A binder to this site on an M48 family metallopeptidase from Sulfolobaceae has to meet several kinds of chemistry at once. The target presents a strand with backbone groups available for hydrogen bonding, helices bearing both nonpolar and charged side chains, and loops of mixed polarity. The binder is a 73-residue miniprotein that lays its own strand along the target's and reaches the surrounding surface with helices and loops.

Target sequence: MPTLDTPHSILNEVIRDVLKRWGKSTRAEVQLMPFNPSILGFVRAGQETIYVNTVPLSGVNHDNLGQYLYVVILHEYLHLLGVADEREVRRMTLEIVDEKFGESSFAHNLSLNLADPRDVMLMNSWKNGRPHTYM

Starting binder sequence: SRRKRRELIALYEEYEDLQGELGGDPKFNEHLRKNGVPFVTINIKAPLNDADFDELIDLYRAILATIKAFQAQ

Predicted complex (target, then binder):
């Protein structure tokens, strides 16, 4: 049976991929809930639950749903592992995403556009994109 | 608004700089955990209304205050 694109199955993929690549893992959970639409997901330091925002998620094309969830969950999972530095999280995310999905993937483009206000040149790929939160 | 986006970007840049400077220190990581500091995946370039900007600005101001309390020790 192919792997389903559920948040829990994606979290399991993230945990396996991170363990394989960096030899580290931690206990994590994932829940969906609505909140401020500019925030795709969050986790609090010292806690184990990654929250994924249903509002921007509802606008994601079905073909991209798995990659969208992977990027958001991976970003927060790396913080749970203790990586505080946002620049390091973005670099680590791109490394694993490019290996898994390729440099032309939706996941690659999403990873480049998150939380980097100075990377204007990479935003051009998102001006025609979906959902509305990814300009 | 354009002014609020500029303010948010400035706050986020300061946040990133401090996390990059402090992020390898186990005491800093413990400080973040004790204070329950949120790590947030955001699209800072998304079209946002003023209320969304206000929430994000308040969020990063609070995060920065917590980080600066660590530095003051």
């Amino acid at each position: 049976m192919p792997t389903l694109d559920t948040p829990h199955s994606i979290l399991n993929e993230v945990i396996r991929d991170v363990l394989k690549r960096w030899g580290k893992s931690t206990r994590a959970e994932v829940q969906l809930m609505p909140f401020n639409p500019s925030i795709l997901g969050f986790v609090r330091a010292g806690q184990e639950t990654i929250y994924v925002n249903t509002v921007p998620l509802s606008g994601v094309n079905h073909d991209n749903l798995g990659q969208y969830l992977y990027v958001v969950i991976l970003h927060e999972y790396l913080h749970l592992l203790g990586v505080a530095d946002e620049r390091e999280v973005r670099r680590m995310t791109l490394e694993i995403v490019d290996e898994k999905f390729g440099e032309s993937s939706f996941a690659h483009n999403l990873s480049l556009n998150l939380a980097d206000p100075r990377d204007v040149m990479l935003m051009n790929s998102w001006k025609n994109g979906r959902p509305h939160t990814y300009m | 608004s354009r002014r609020k986006r500029r303010e948010l970007i400035a706050l986020y840049e300061e946040y990133e700089d401090l996390q990059g400077e402090l992020g390898g220190d186990p005491k800093f990581n413990e400080h973040l955990r004790k204070n329950g500091v949120p790590f947030v995946t955001i699209n800072i370039k998304a079209p946002l209304n003023d209320a969304d900007f206000d929430e994000l600005i308040d969020l990063y101001r609070a995060i920065l205050a917590t980080i600066k309390a660590f530095q003051a020790q």

All structures and all shifts in binding described here are computed, and none has been checked by experiment. Each round makes a change to the template, meaning the best design so far.

## Round 1: Q19→I

Relative to the starting design, Q19→I is likely to benefit binding. In the binder's first helix, glutamine rests against target A84, and isoleucine keeps that contact, while binder E16 stops touching target E86. An alanine methyl group offers nothing to a polar amide, so a hydrocarbon neighbor plausibly suits it better. I19 is carried forward.

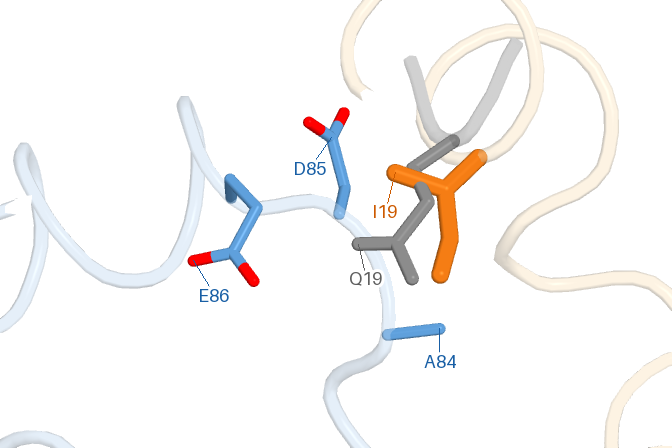
Q19→I beside target A84, D85 and E86, with the old side chain in gray, the new one in orange and target residues in blue. Only one of the repeated predictions is pictured each time, with dashes for its possible hydrogen bonds; the description keeps to bonds found in a majority of the models.

## Round 2: E55→D

The E55→D variant is predicted to bind about as well as the template. From the binder's third helix, either acid forms a hydrogen bond with target N36. The carboxylate apparently reaches its partner even with one methylene less, and the template keeps E55.

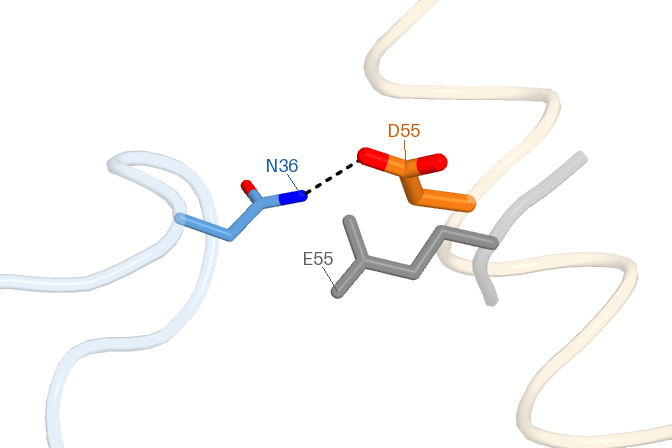
E55→D beside target N36.

## Round 3: A46→F

For binding to the target, A46→F is computed to be inconsequential. The alanine, in a binder loop, only grazes target S38, and phenylalanine finds no lasting partner. A large ring presumably adds little without a surface to cover, so A46 stays.

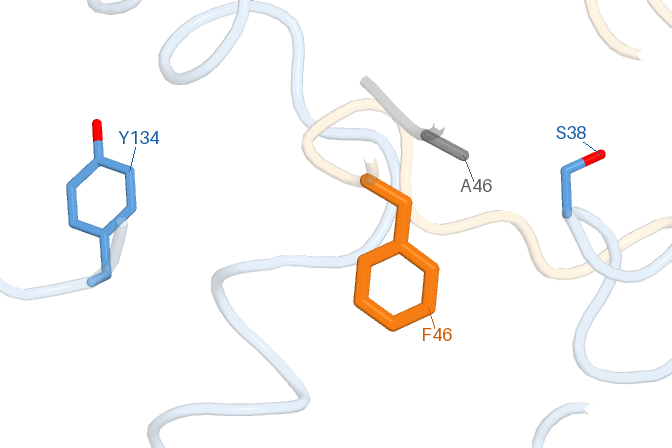
A46→F with target S38 and Y134.

## Round 4: K45→L

K45→L is expected to strengthen the complex. In the template, this loop lysine lies against target R118, whereas leucine settles against target V120. The gain could come from removing a positive charge beside an arginine, from the new nonpolar contact, or from both, and this round alone cannot separate them. L45 joins I19 in the template.

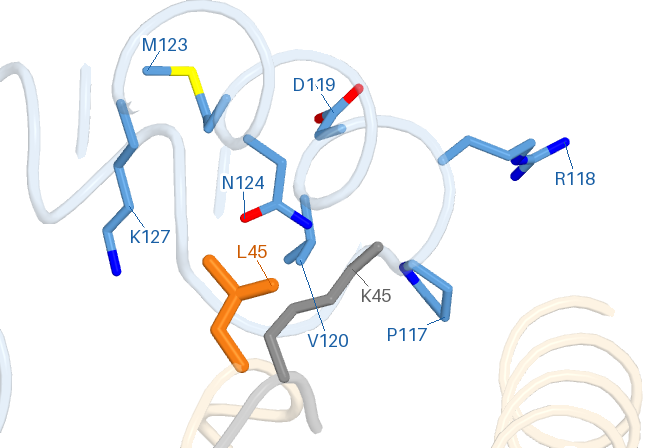
K45→L among target residues including P117, R118, D119 and V120.

## Round 5: T41→F

Compared with the template, T41→F is likely to improve binding. The threonine sits on the binder's strand, where its backbone hydrogen-bonds to the backbone of target L40 and G41 and also to target E76. Its side chain touches target L40 and L114 and makes its own hydrogen bond to E76.

Phenylalanine gives up that side-chain bond, preserves the other contacts and extends to V71, V72 and H75 on a target helix. The ring appears to fill a largely nonpolar pocket that threonine is too small to occupy, and burying this surface probably outweighs the lost hydrogen bond. F41 is carried forward.

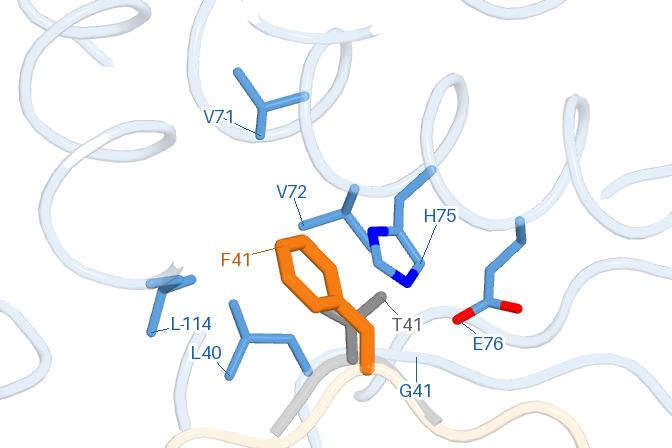
T41→F with target L40, G41, V71, V72, H75, E76 and L114.

## Round 6: L45→G

With L45→G, predicted binding stays about the same. The leucine now contacts target V120 and M121, while glycine holds no persistent contact with the target. If that packing can go at no evident cost, the benefit in round 4 probably owes more to the removal of lysine than to the arrival of leucine. The template retains L45.

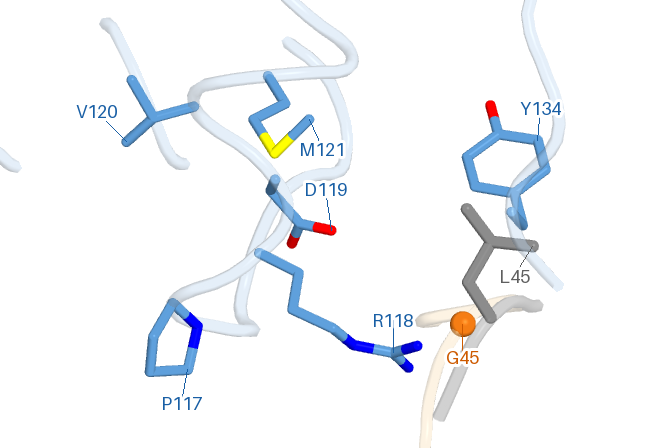
L45→G with target P117 through M121 and Y134.

## Round 7: E16→Q

In its modelled effect on binding, E16→Q is neutral. The glutamate, on the binder's first helix, forms salt bridges with target R87 and R90. Glutamine still leans on R87 and makes hydrogen bonds to target R90 and D116. Elsewhere, binder Y12 gains a hydrogen bond to target R90 and binder D52 touches target N36, although binder E13 comes near the like charge of target D116. The new polar contacts may compensate for the lost ion pairs. E16 stays.

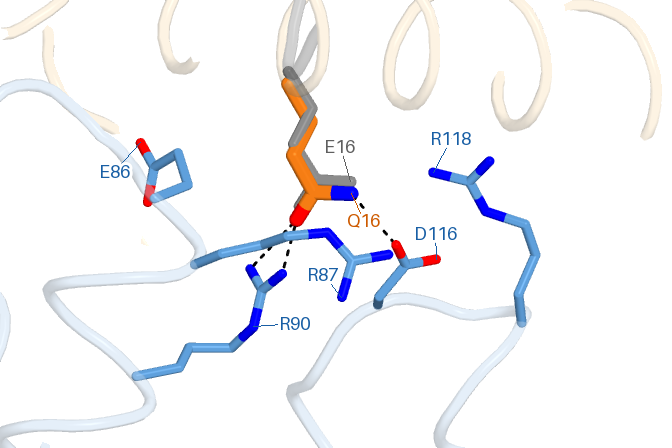
E16→Q with target E86, R87, R90, D116 and R118.

## Round 8: I42→L

I42→L is expected to leave the strength of the complex unchanged. Either isomer lies against target S38 from the binder's strand, which suggests that this contact is indifferent to where the side chain branches. Binder N43 also comes to touch target L40, and binder E16 approaches the similarly charged target D116, with no apparent net effect. The template keeps I42.

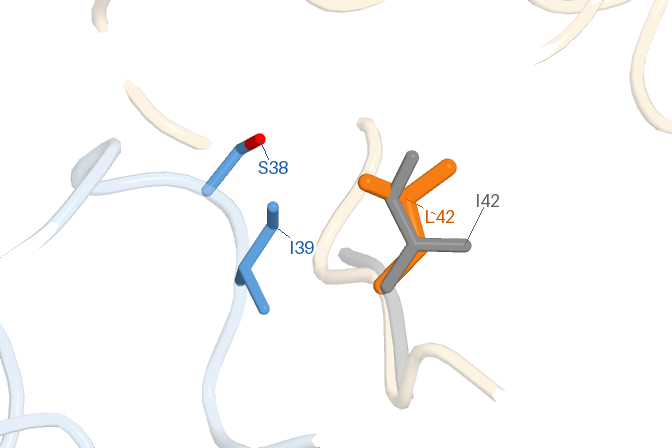
I42→L beside target S38 and I39.

## Round 9: Y15→H

Relative to the template, Y15→H is likely to be detrimental to binding. The tyrosine extends from the binder's first helix to lie against target E86 and hydrogen-bond with it. Histidine sustains neither interaction, and binder E16 ends up close to the negative charge of E86. A phenolic hydroxyl is a good donor to a carboxylate, and the shorter imidazole probably cannot span the same distance. Y15 is retained.

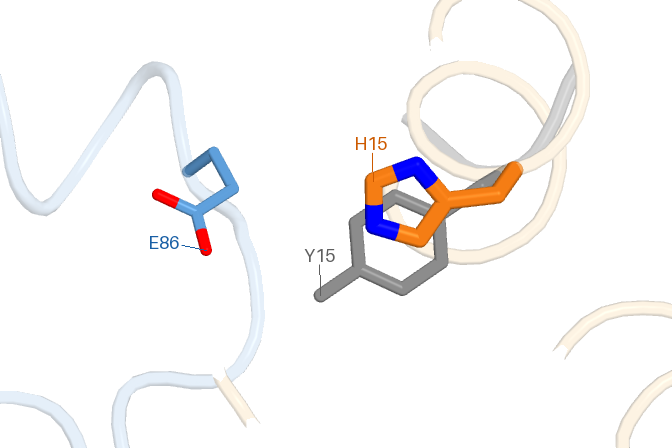
Y15→H beside target E86.

## Round 10: E16→D

The E16→D variant comes out about level with the template in predicted binding. Aspartate loses the packing against target R87 but keeps the salt bridges to R87 and R90 and adds another to target R118. Binder Y12 again hydrogen-bonds to target R90. The aspartate also sits near target D116, however, and repulsion there may offset the gains. Taken with round 7, this suggests that the mixed charges of this patch accommodate several polar side chains about equally. E16 remains.

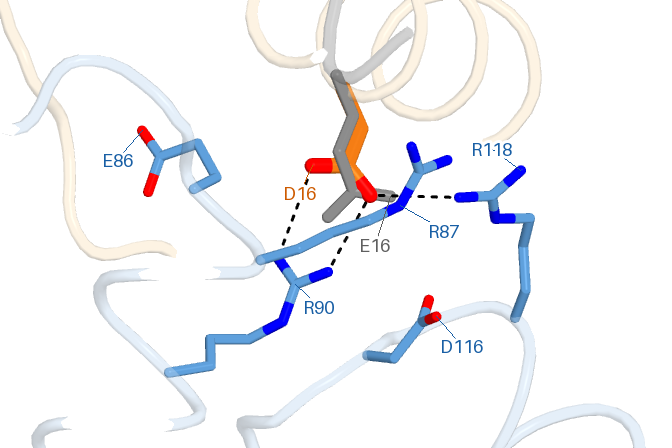
E16→D with target E86, R87, R90, D116 and R118.

## Round 11: D52→E

For binding to the target, D52→E makes no appreciable difference in the prediction. Either residue, on the binder's third helix, touches target P37 and hydrogen-bonds through its backbone to target N36. Binder N43 gains a backbone hydrogen bond to target S38, without evident benefit. A main-chain bond need not depend on side-chain length, which may explain the tolerance. D52 stays.

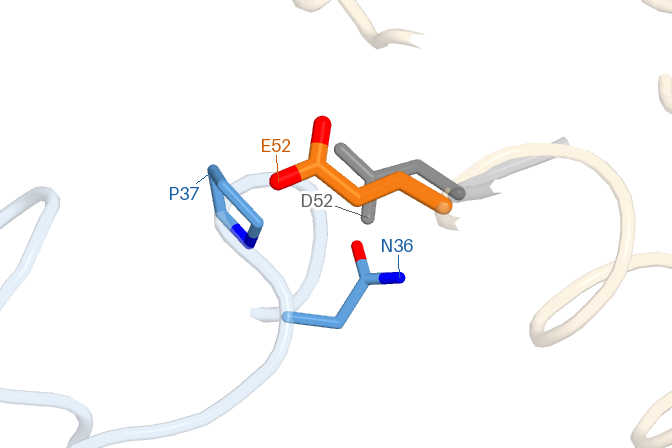
D52→E beside target N36 and P37.

## Round 12: N43→D

N43→D is expected neither to strengthen nor to weaken the complex. This binder loop residue keeps its backbone pairing with target S38, while its packing shifts from target L114 to H132. Binder E13 comes to touch target R118, and binder E13 and E16 both approach the like charge of target D116. The preserved backbone bond may matter more than these rearrangements. The template keeps N43.

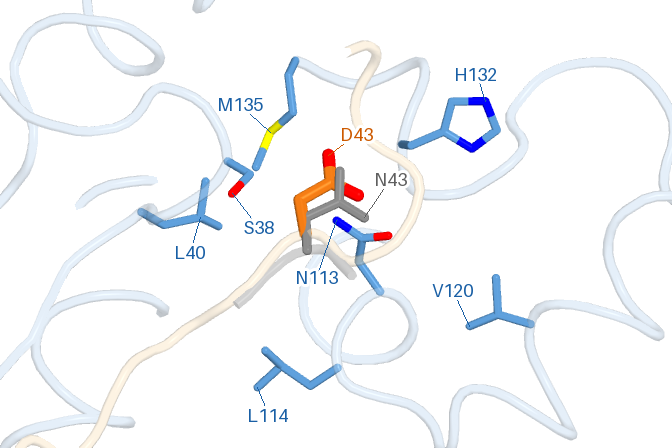
N43→D among target residues including S38, L114 and H132.

## Round 13: D17→R

Against the template, D17→R is likely to be neutral for binding. The aspartate, on the binder's first helix, forms a salt bridge with target R87, and arginine makes no stable contact in its place. The contacts alone do not explain why reversing the charge is tolerated, although exposed ion pairs often yield little because water competes for both partners. D17 is retained.

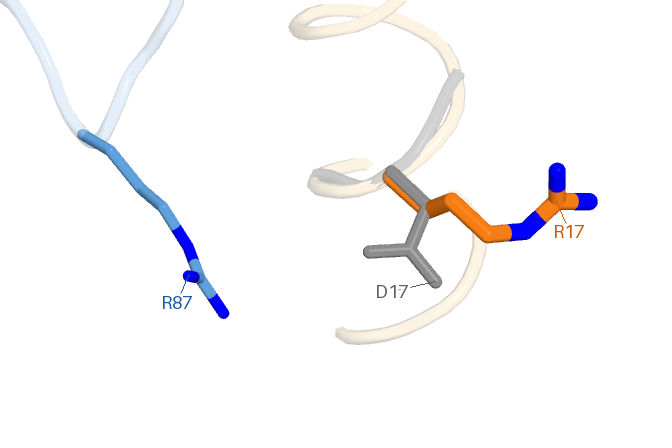
D17→R beside target R87.

## Round 14: L56→R

The L56→R variant is predicted to bind far worse. Leucine, on the binder's third helix, nestles against target N36 and I39. Arginine exchanges those contacts for a hydrogen bond to target S38, and nearby binder D52 loses its hold on target N36 and P37. A long, charged side chain seems ill suited to covering the target's isoleucine, and the disturbance appears to spread along the helix. L56 stays.

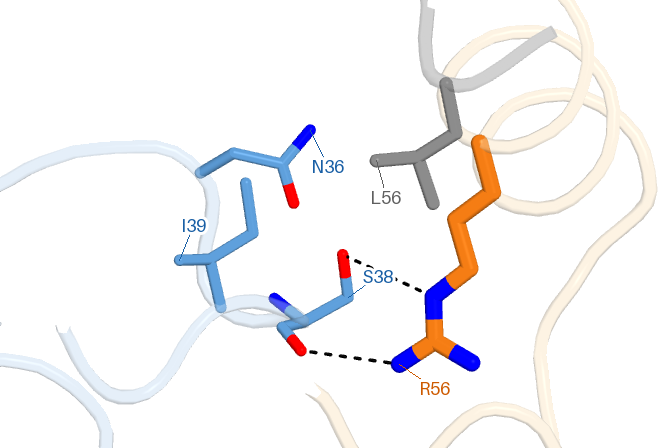
L56→R with target N36, S38 and I39.

## Round 15: G20→A

For binding, G20→A is computed to be of little consequence. The glycine, in the binder's first helix, just brushes target D85, and alanine makes only glancing contact with target D85 and R87. Alanine generally favors a helix more than glycine does, but here its methyl group probably buries too little surface to matter. The template keeps G20.

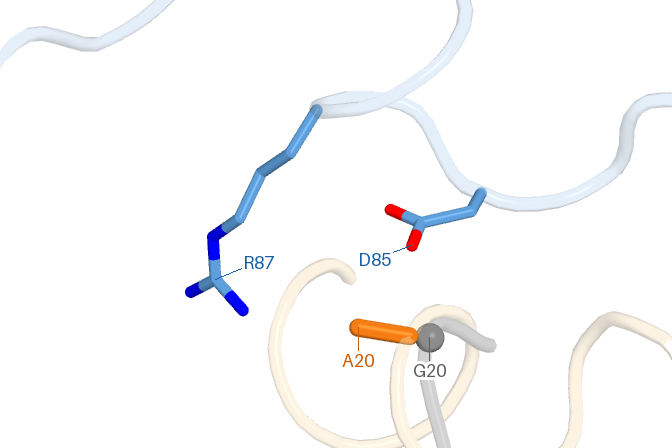
G20→A beside target D85 and R87.

## Round 16: F39→Q

F39→Q is expected to weaken the complex greatly. On the binder's strand, phenylalanine pairs its backbone with that of target V43 and fits against target V43, A45, H79 and A84. The glutamine variant yields no reliable model of the complex, so its contacts cannot be described. A flexible, polar amide is presumably a poor substitute for a ring on this mostly nonpolar surface, and losing the ring may unsettle the strand pairing too. F39 is retained.

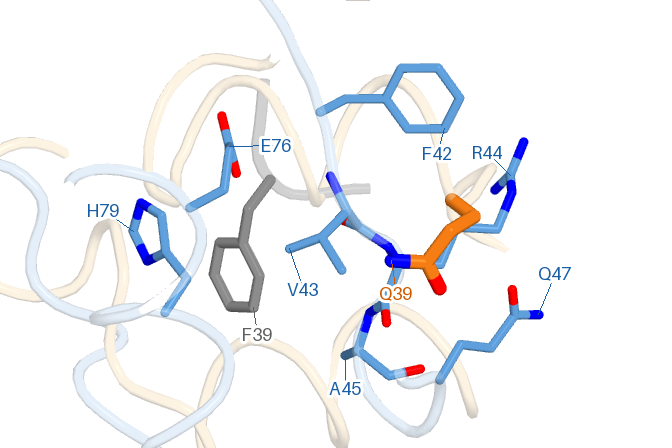
F39→Q, with the variant superimposed on the template's pose, among target residues including V43, A45 and H79.

## What the target asks of a binder

The best design of the series carries Q19→I, T41→F and K45→L, and it is predicted to bind far better than the starting design.

Final binder sequence: SRRKRRELIALYEEYEDLIGELGGDPKFNEHLRKNGVPFVFINILAPLNDADFDELIDLYRAILATIKAFQAQ

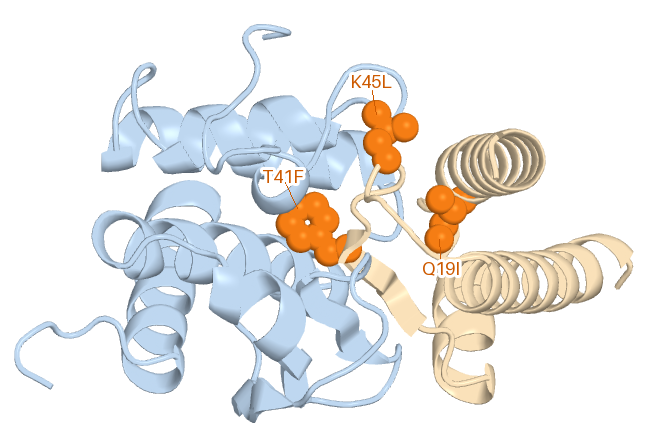
The whole final complex, with the target in pale blue, the binder in pale orange and the side chains that differ from the start as orange spheres.

The predictions favor a binder strand that pairs with the target's backbone and is anchored by aromatic side chains. Binder F39 covers target V43, A45, H79 and A84, while binder F41 reaches into the pocket lined by target L40, V71, V72, H75 and L114. Around this core, they favor aliphatic residues at binder position 56, against target I39, and at binder position 19, against target A84. Binder position 15 is better served by tyrosine, which reaches target E86, than by histidine.

The predictions disfavor glutamine at binder position 39 and arginine at 56 most strongly, which argues for keeping these positions nonpolar. They also disfavor lysine at binder position 45, near target R118, where leucine and glycine serve about equally. Binder positions 16, 17, 20, 42, 43, 46, 52 and 55 tolerate the substitutions tried, and neither adding nor removing salt bridges to the target's arginines appreciably shifts predicted binding. What the models reward most consistently is a close nonpolar fit along and beside the paired strands.